Interviewer: The target is bacterial filamentous hemagglutinin.

Target sequence: MLGANGTKTASKTLWKGKGKERIDVENPNPGQRPGQVHYQDNKNNKYLYDPETKSFPNAPKSVNKMLSDKKFRAAIDKAMTKYLGE

Starting minibinder: MTEKEANKLYKRYKRYFISILRYLRKNGLEDSKEFKKYSKKYELLMNFYHKTGKPNSFLKLIKRIL

Predicted structure:
Amino acid sequence: MLGANGTKTASKTLWKGKGKERIDVENPNPGQRPGQVHYQDNKNNKYLYDPETKSFPNAPKSVNKMLSDKKFRAAIDKAMTKYLGE
Amino acid sequence: MTEKEANKLYKRYKRYFISILRYLRKNGLEDSKEFKKYSKKYELLMNFYHKTGKPNSFLKLIKRIL
Repeated sequence: MLGANGTKTASKTLWKGKGKERIDVENPNPGQRPGQVHYQDNKNNKYLYDPETKSFPNAPKSVNKMLSDKKFRAAIDKAMTKYLGE
Repeated sequence: MTEKEANKLYKRYKRYFISILRYLRKNGLEDSKEFKKYSKKYELLMNFYHKTGKPNSFLKLIKRIL
């Protein structure tokens, strides 16, 4: 279960882009329900990060291309390690 | 159903929806009704799994979104 060994965390923003773009991590009930990492765009579309494929499977190519940006990638990695115990 | 069985079922349907989305993308159908349909099914699966993780409610969701 994702986040079972992580830190209890309400919604926390780990990266902010232009306008409303952000990456949030959520792990409110470690071991009781899975945590998550998502990217939210300027139109409030939310795309969940999938650790198995290391991608946002239902997101546009433009969102997945952002994983090549150092700060964007670092936020995903911080969410996974620091908050989700991966 | 056990938590272990629910996790196996979750992973199976997650991979199934991902394979469909990848196939549609490869064929230039990212803007199609089919892509939107399976993108929504994937979103529902992921949101339910991340909010509850309850095995019995999860089985009911899977039956509904198939």

All structures and outcomes here are computed predictions, not measurements. What does Arg25Ile/Ser39Tyr/Tyr42Val do to the binder?

Designer: Predicted affinity falls sharply. In the parent, Arg25 on helix 1 hydrogen-bonds to the target backbone at Pro57 and Ala59. On helix 2, Ser39 hydrogen-bonds to target Asn58, and Tyr42 rests against target Pro57 and Asn58. The variant has no reliable pose, so its own contacts are unknown.

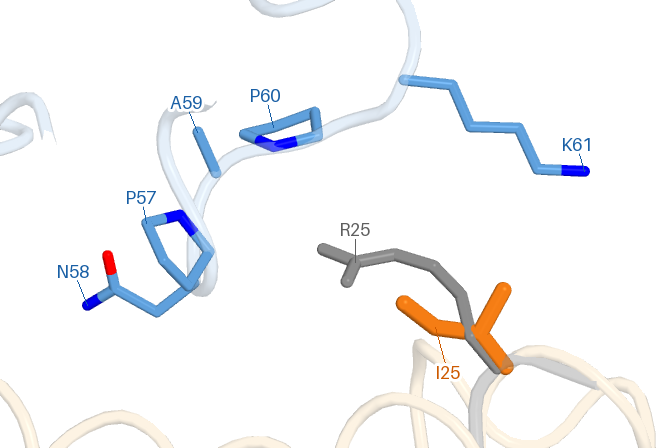
Arg25Ile overlaid on the parent's pose near target Pro57 and Ala59, with the old side chain gray, the new orange and target residues blue. The close-ups each come from a single predicted structure, whose polar contacts are dashed; some don't hold up in repeat predictions, and the text doesn't count them.

Interviewer: And Arg22His/Ser39His/Tyr42Ser?

Designer: Computed binding goes down. The parent's Arg22 only grazes target Thr53, so crowding at 39 or losing the ring at 42 seems a likelier cause, though the variant's placement is uncertain.

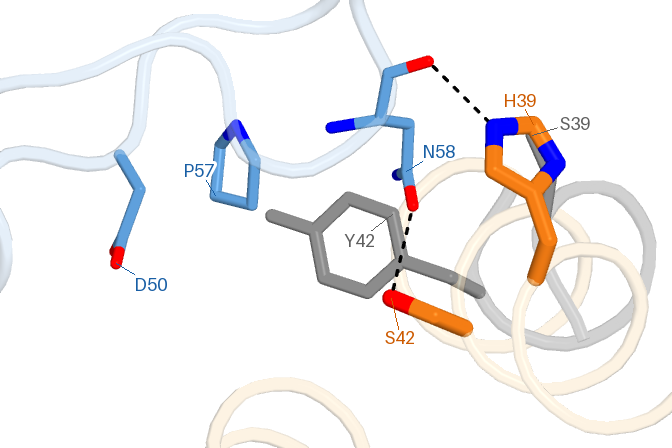
Tyr42Ser/Ser39His beside target Pro57 and Asn58.

Interviewer: What about Arg15Pro/Leu21Gln/Phe35Asp?

Designer: The modelled interface deteriorates badly, leaving no dependable pose. The parent's Arg15 forms a salt bridge with target Glu52, while its Leu21 and, faintly, Phe35 meet target Asn58. Proline may disrupt helix 1, and the other replacements make hydrophobic positions polar.

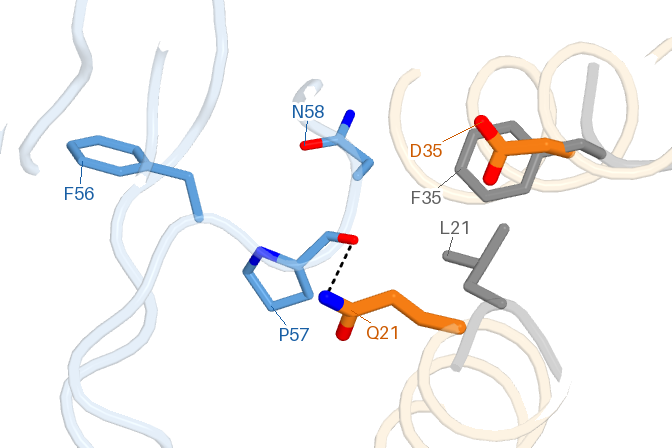
Leu21Gln/Phe35Asp near target Pro57 and Asn58.

Interviewer: How does Glu3Arg/Ile18Tyr/Leu21Ile fare?

Designer: Predicted binding is greatly reduced. Along the parent's helix 1, Glu3 brushes target Met1, Ile18 lies against target Pro57, and Leu21 against target Asn58. A bulky tyrosine or differently branched isoleucine might fit poorly, but no trustworthy pose confirms it.

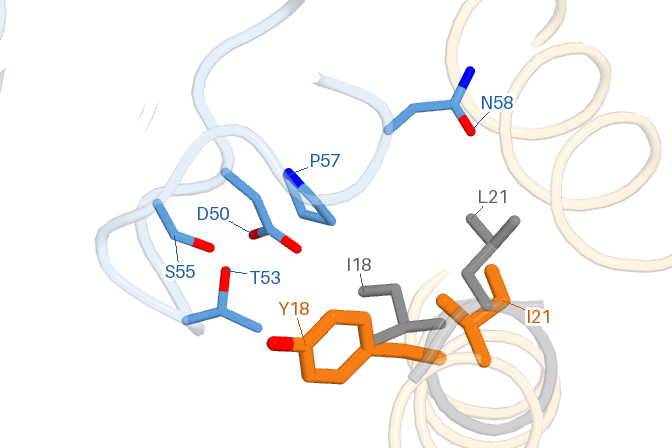
Ile18Tyr/Leu21Ile with target Thr53, Pro57 and Asn58.

Interviewer: And Ser39Leu/His50Ile/Gly53Phe?

Designer: Computed binding drops steeply. The parent's His50, on helix 2, hydrogen-bonds to the backbone of target Gly35 and leans on target Gln36 and Leu48; its loop residue Gly53 has no steady contact. The new pose is unresolved, but hydrocarbon side chains at 39 and 50 cannot supply the old hydrogen bonds.

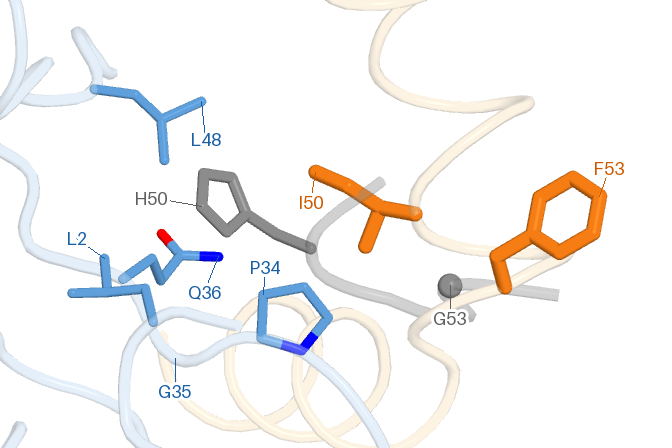
His50Ile/Gly53Phe overlaid on the parent's pose near target Gly35, Gln36 and Leu48.

Interviewer: What follows from Ile18His/Glu30Gln/His50Asn?

Designer: Predicted affinity falls a long way, with no settled pose. The parent's loop residue Glu30 hardly reaches target Lys61, so I suspect the added polarity at 18 or the shorter side chain at 50.

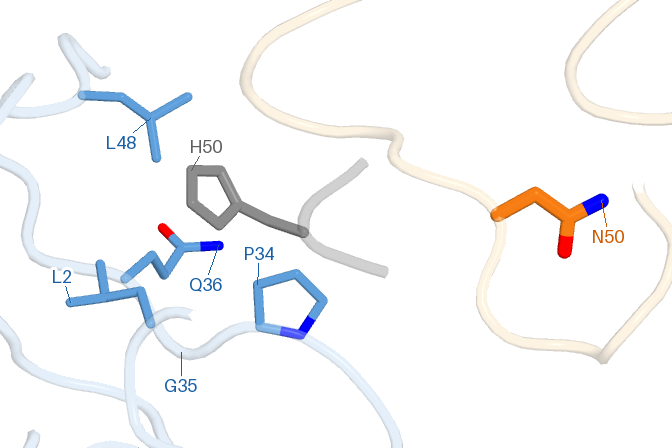
His50Asn overlaid on the parent's pose beside target Gly35 and Gln36.

Interviewer: What about Ser39His/Met46Phe/Phe48Tyr?

Designer: It is predicted to diminish binding severely. On the parent's helix 2, Met46 skims target Leu48, and Phe48 makes no lasting contact. Histidine may be too large to replace serine beside target Asn58, though the variant cannot be placed reliably.

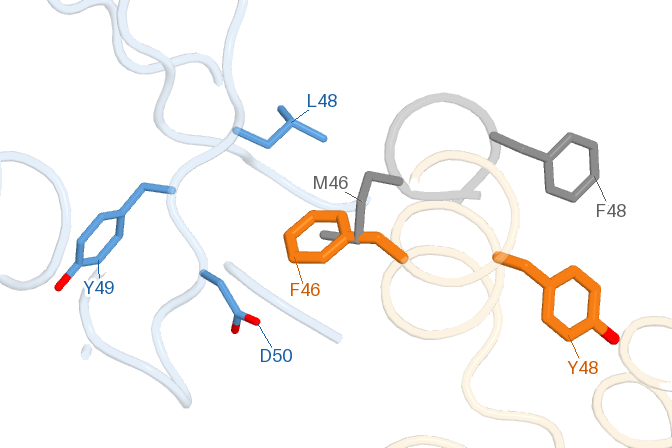
Met46Phe/Phe48Tyr near target Leu48, Tyr49 and Asp50.

Interviewer: And Ile18Ala/Glu30Arg/Tyr42Phe?

Designer: The modelled interface deteriorates greatly, and the pose is uncertain. Alanine offers target Pro57 less surface, arginine brings positive charge near target Lys61, and phenylalanine lacks tyrosine's hydroxyl. Any of these could contribute.

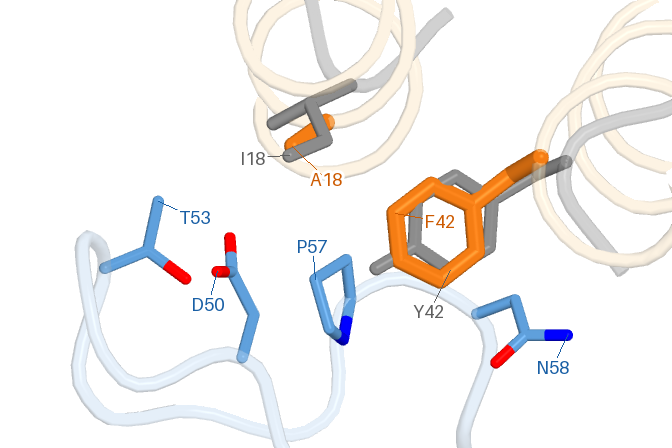
Tyr42Phe/Ile18Ala beside target Pro57 and Asn58.

Interviewer: How about Phe35Ile/Asn47Leu/Tyr49Glu?

Designer: Predicted binding is reduced. The parent's Phe35 and Asn47 make only glancing contacts, whereas its Tyr49 sits against target Pro34. Aromatic rings pair well with proline, so glutamate may be a poor substitute, but there is no firm pose to check.

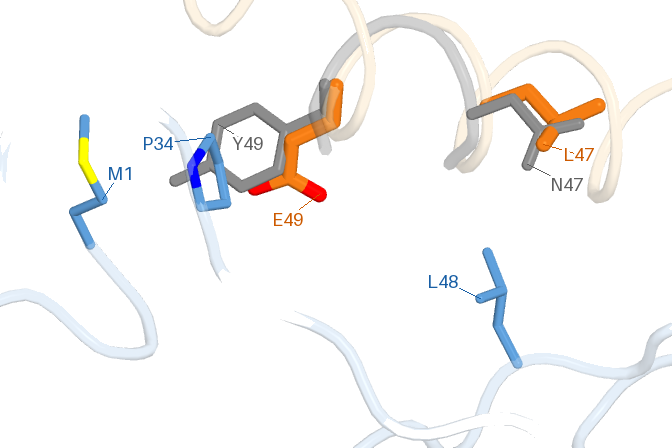
Tyr49Glu/Asn47Leu with target Pro34 and Leu48.

Interviewer: What does Arg25Tyr/Glu30Tyr/Tyr49Phe do?

Designer: Computed binding goes far down. The binder gives up the arginine that bonds to the target backbone and the hydroxyl at 49. Two new rings might crowd the region around target Lys61; without a credible pose, that remains conjecture.

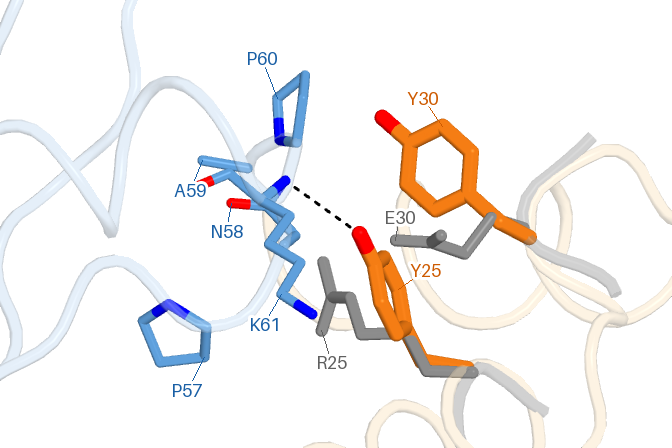
Arg25Tyr/Glu30Tyr near target Ala59, Pro60 and Lys61.

Interviewer: And Tyr42Trp/Met46Tyr/Thr52Gly?

Designer: Predicted affinity falls heavily, with no clear placement. Larger side chains at 42 and 46 may not fit against target Pro57, Asn58 and Leu48. The parent's loop residue Thr52 just brushes target Gln32 and Arg33, and its share cannot be separated here.

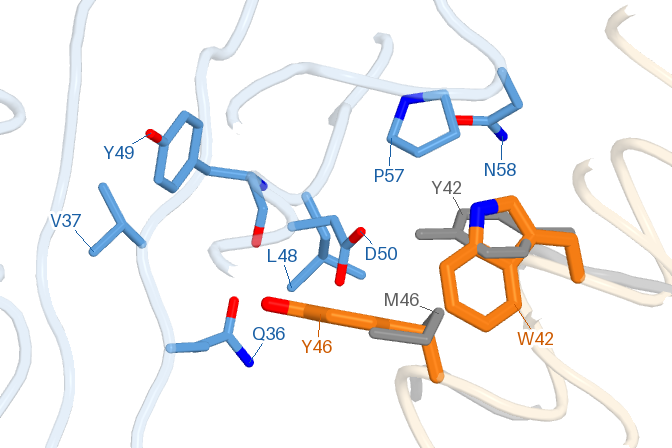
Tyr42Trp/Met46Tyr overlaid on the parent's pose near target Leu48, Pro57 and Asn58.

Interviewer: What about Arg15Asn/Tyr49Trp/His50Gln?

Designer: The modelled interface deteriorates. Binder Asn15 loses the salt bridge to target Glu52, and Trp49 scarcely meets target Pro34. Gln50 hydrogen-bonds to target Gln36 but lacks histidine's contacts with target Gly35 and Leu48. Binder Lys14 also stops packing against target Asp50, so the cost may be spread out.

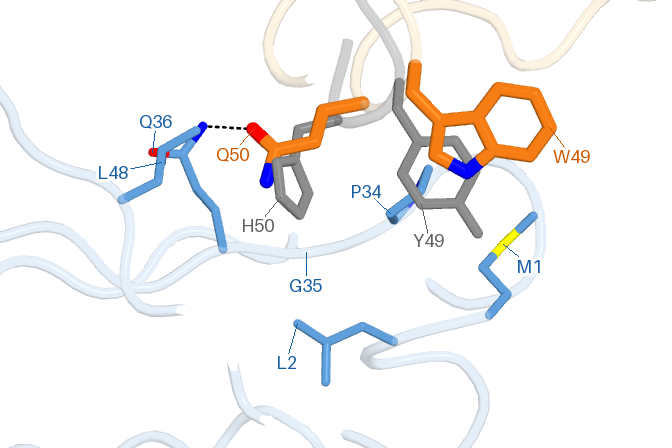
His50Gln/Tyr49Trp beside target Pro34, Gly35 and Gln36.

Interviewer: And Thr52Gly alone?

Designer: Predicted affinity rises, and this variant becomes the parent. Like threonine, glycine only grazes target Arg33, but the backbone of binder His50 gains a hydrogen bond to that residue. Glycine's flexibility probably lets the loop settle. The preceding variant containing Gly52 therefore seems to suffer from its other replacements.

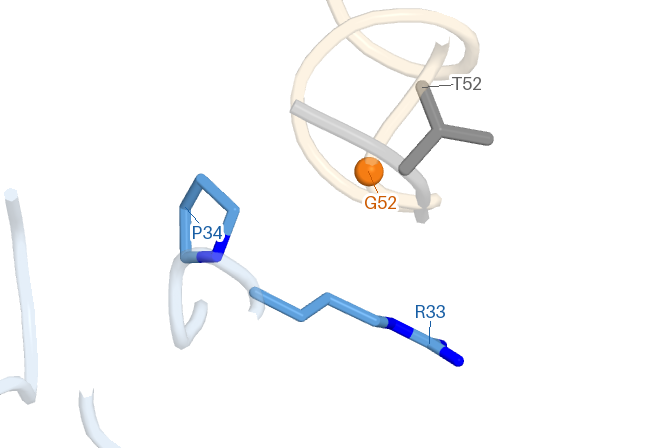
Thr52Gly near target Arg33 and Pro34.

Interviewer: What does Arg25Thr/Glu30Asp/Tyr38Trp do to that parent?

Designer: It is predicted to boost binding greatly, and all three replacements carry forward. Thr25 trades arginine's hydrogen bonds for packing against target Lys61. The shorter Asp30 nestles against target Pro60 and Lys61, hydrogen-bonding to the latter's backbone. Position 38 has no steady contact before or after.

The pose also shifts. Binder Glu3 gains a salt bridge with target Arg33, Leu21 reaches target Pro57, and Phe35 settles on target Asn58. Meanwhile, binder Ile18 leaves target Thr53, Tyr42 leaves target Pro57, and His50 loses its new backbone bond. The closer loop fit is a plausible cause, but no replacement is isolated.

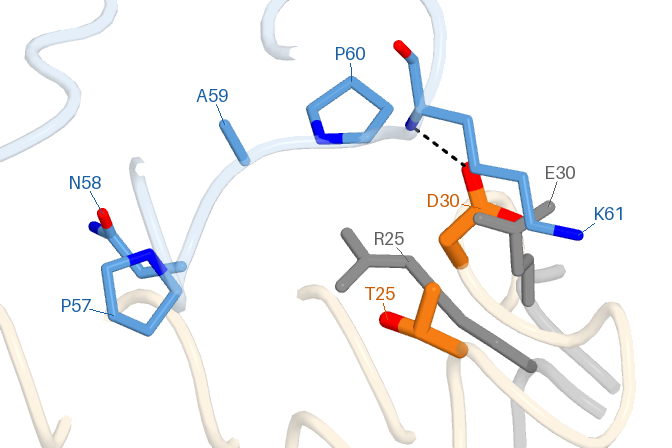
Arg25Thr/Glu30Asp beside target Pro60 and Lys61.

Interviewer: How does Phe35Val fare?

Designer: Computed binding goes down sharply. The parent's ring covers target Asn58 and Ala59, whereas valine makes no stable contact. Binder Glu3, Leu21 and Asp30 lose contacts too, despite gains at Ser39 and Tyr42. The ring appears to support the whole arrangement.

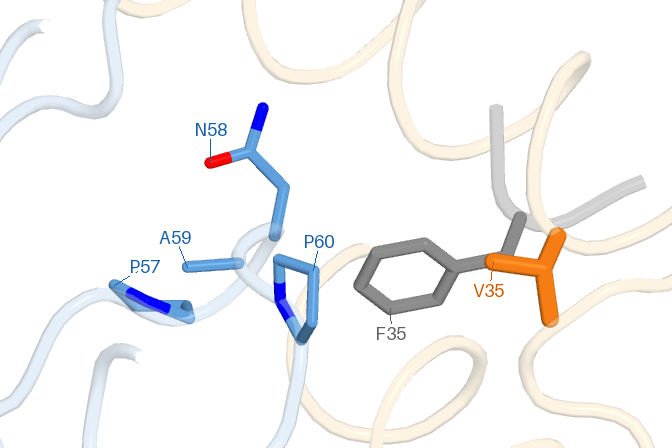
Phe35Val with target Asn58 and Ala59.

Interviewer: And Arg15Lys/Ile18Val/Leu21Phe?

Designer: Predicted binding is improved, making this the parent. Position 15 has no steady contact with either side chain. Val18 still meets target Pro57, and Phe21 keeps leucine's partners, target Pro57 and Asn58. Binder Glu43 gains packing against target Lys46. A smaller residue beside a larger ring may fit better, though the largely unchanged contacts explain little.

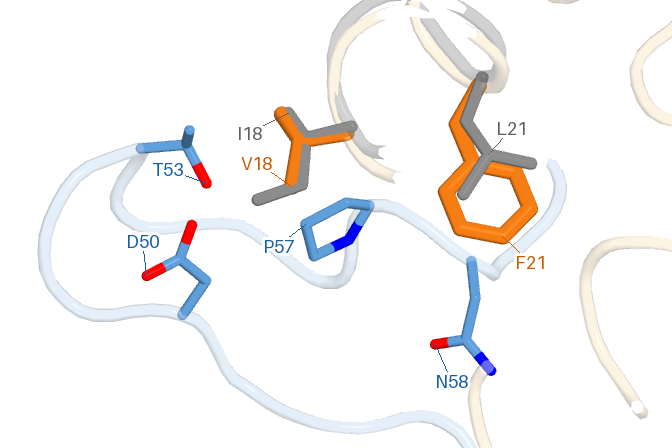
Ile18Val/Leu21Phe beside target Pro57 and Asn58.

Interviewer: What about Phe35Trp?

Designer: Predicted affinity falls steeply. Tryptophan keeps contact with target Asn58 and adds a hydrogen bond to its backbone, but no longer covers target Ala59. Binder Thr25 loses target Lys61, while Asp30 loses its hydrogen bond and its packing against target Pro60. The larger ring probably displaces these neighbours.

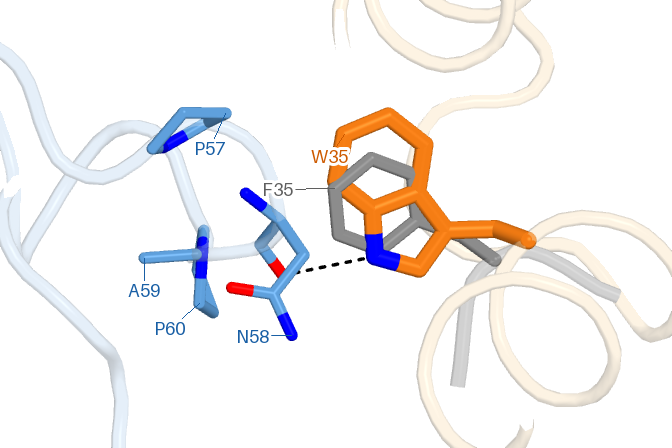
Phe35Trp near target Asn58, Ala59 and Pro60.

Interviewer: And Gly52Thr?

Designer: Computed binding goes down, so glycine stays. Glycine lightly touches target Asn29 and Arg33, and threonine only the latter. Such faint contacts explain little, but glycine is favored in both directions, suggesting that backbone freedom matters.

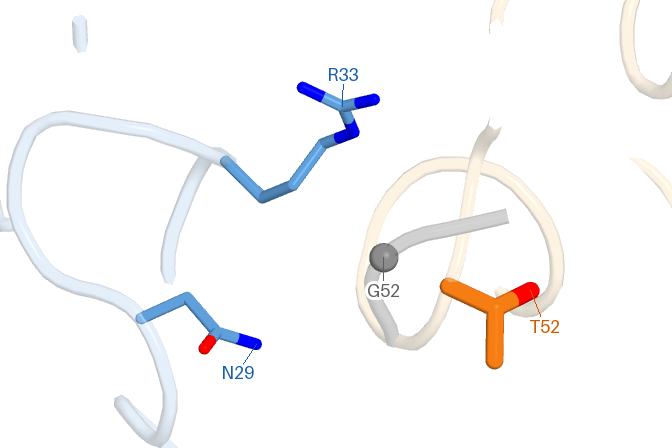
Gly52Thr with target Asn29 and Arg33.

Interviewer: Which design is best overall?

Designer: The one carrying Arg15Lys/Ile18Val/Leu21Phe/Arg25Thr/Glu30Asp/Tyr38Trp/Thr52Gly. Its predicted binding is far better than the start's, and its interface is modelled with confidence.

Its sequence: MTEKEANKLYKRYKKYFVSIFRYLTKNGLDDSKEFKKWSKKYELLMNFYHKGGKPNSFLKLIKRIL

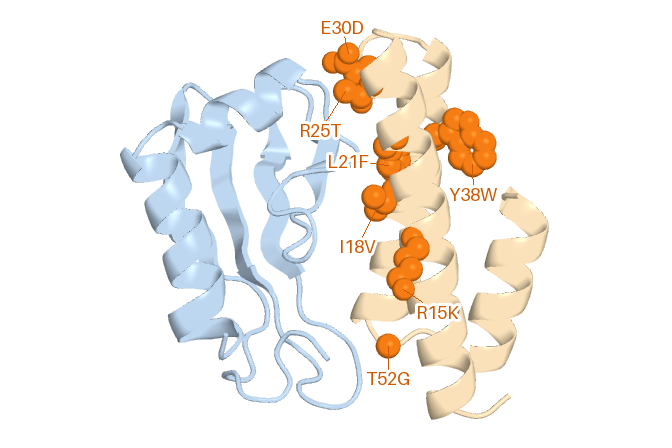
The whole final complex, with the target pale blue, the binder pale orange and side chains that differ from the start as orange spheres.

Interviewer: What does this target want from a binder?

Designer: The predictions favor a close fit at two patches. Around the target's Pro57 to Lys61 stretch, they favor hydrophobic binder residues, Val18, Phe21 and Phe35, alongside compact polar ones: Thr25 for packing, and Asp30 and Ser39 for hydrogen bonds. Binder Tyr42 spans target Asn58 and Leu48, with Met46 also against the latter.

At the target's Arg33 to Gln36 stretch, they favor the binder's aromatic Tyr49 against target Pro34, and a flexible Gly52. Binder His50 packs here and hydrogen-bonds to target Glu26 and the Pro34 backbone, while binder Asn47 bonds to target Gln36. Salt bridges join binder Glu3 to target Arg33 and binder Lys14 to target Asp50.

The clearest things to avoid are valine or tryptophan at binder position 35 and threonine at 52, each of which reduces predicted binding alone. Bulky residues at 39 and replacements of Tyr42, Tyr49 or His50 also look unfavorable, though that evidence comes only from combined changes.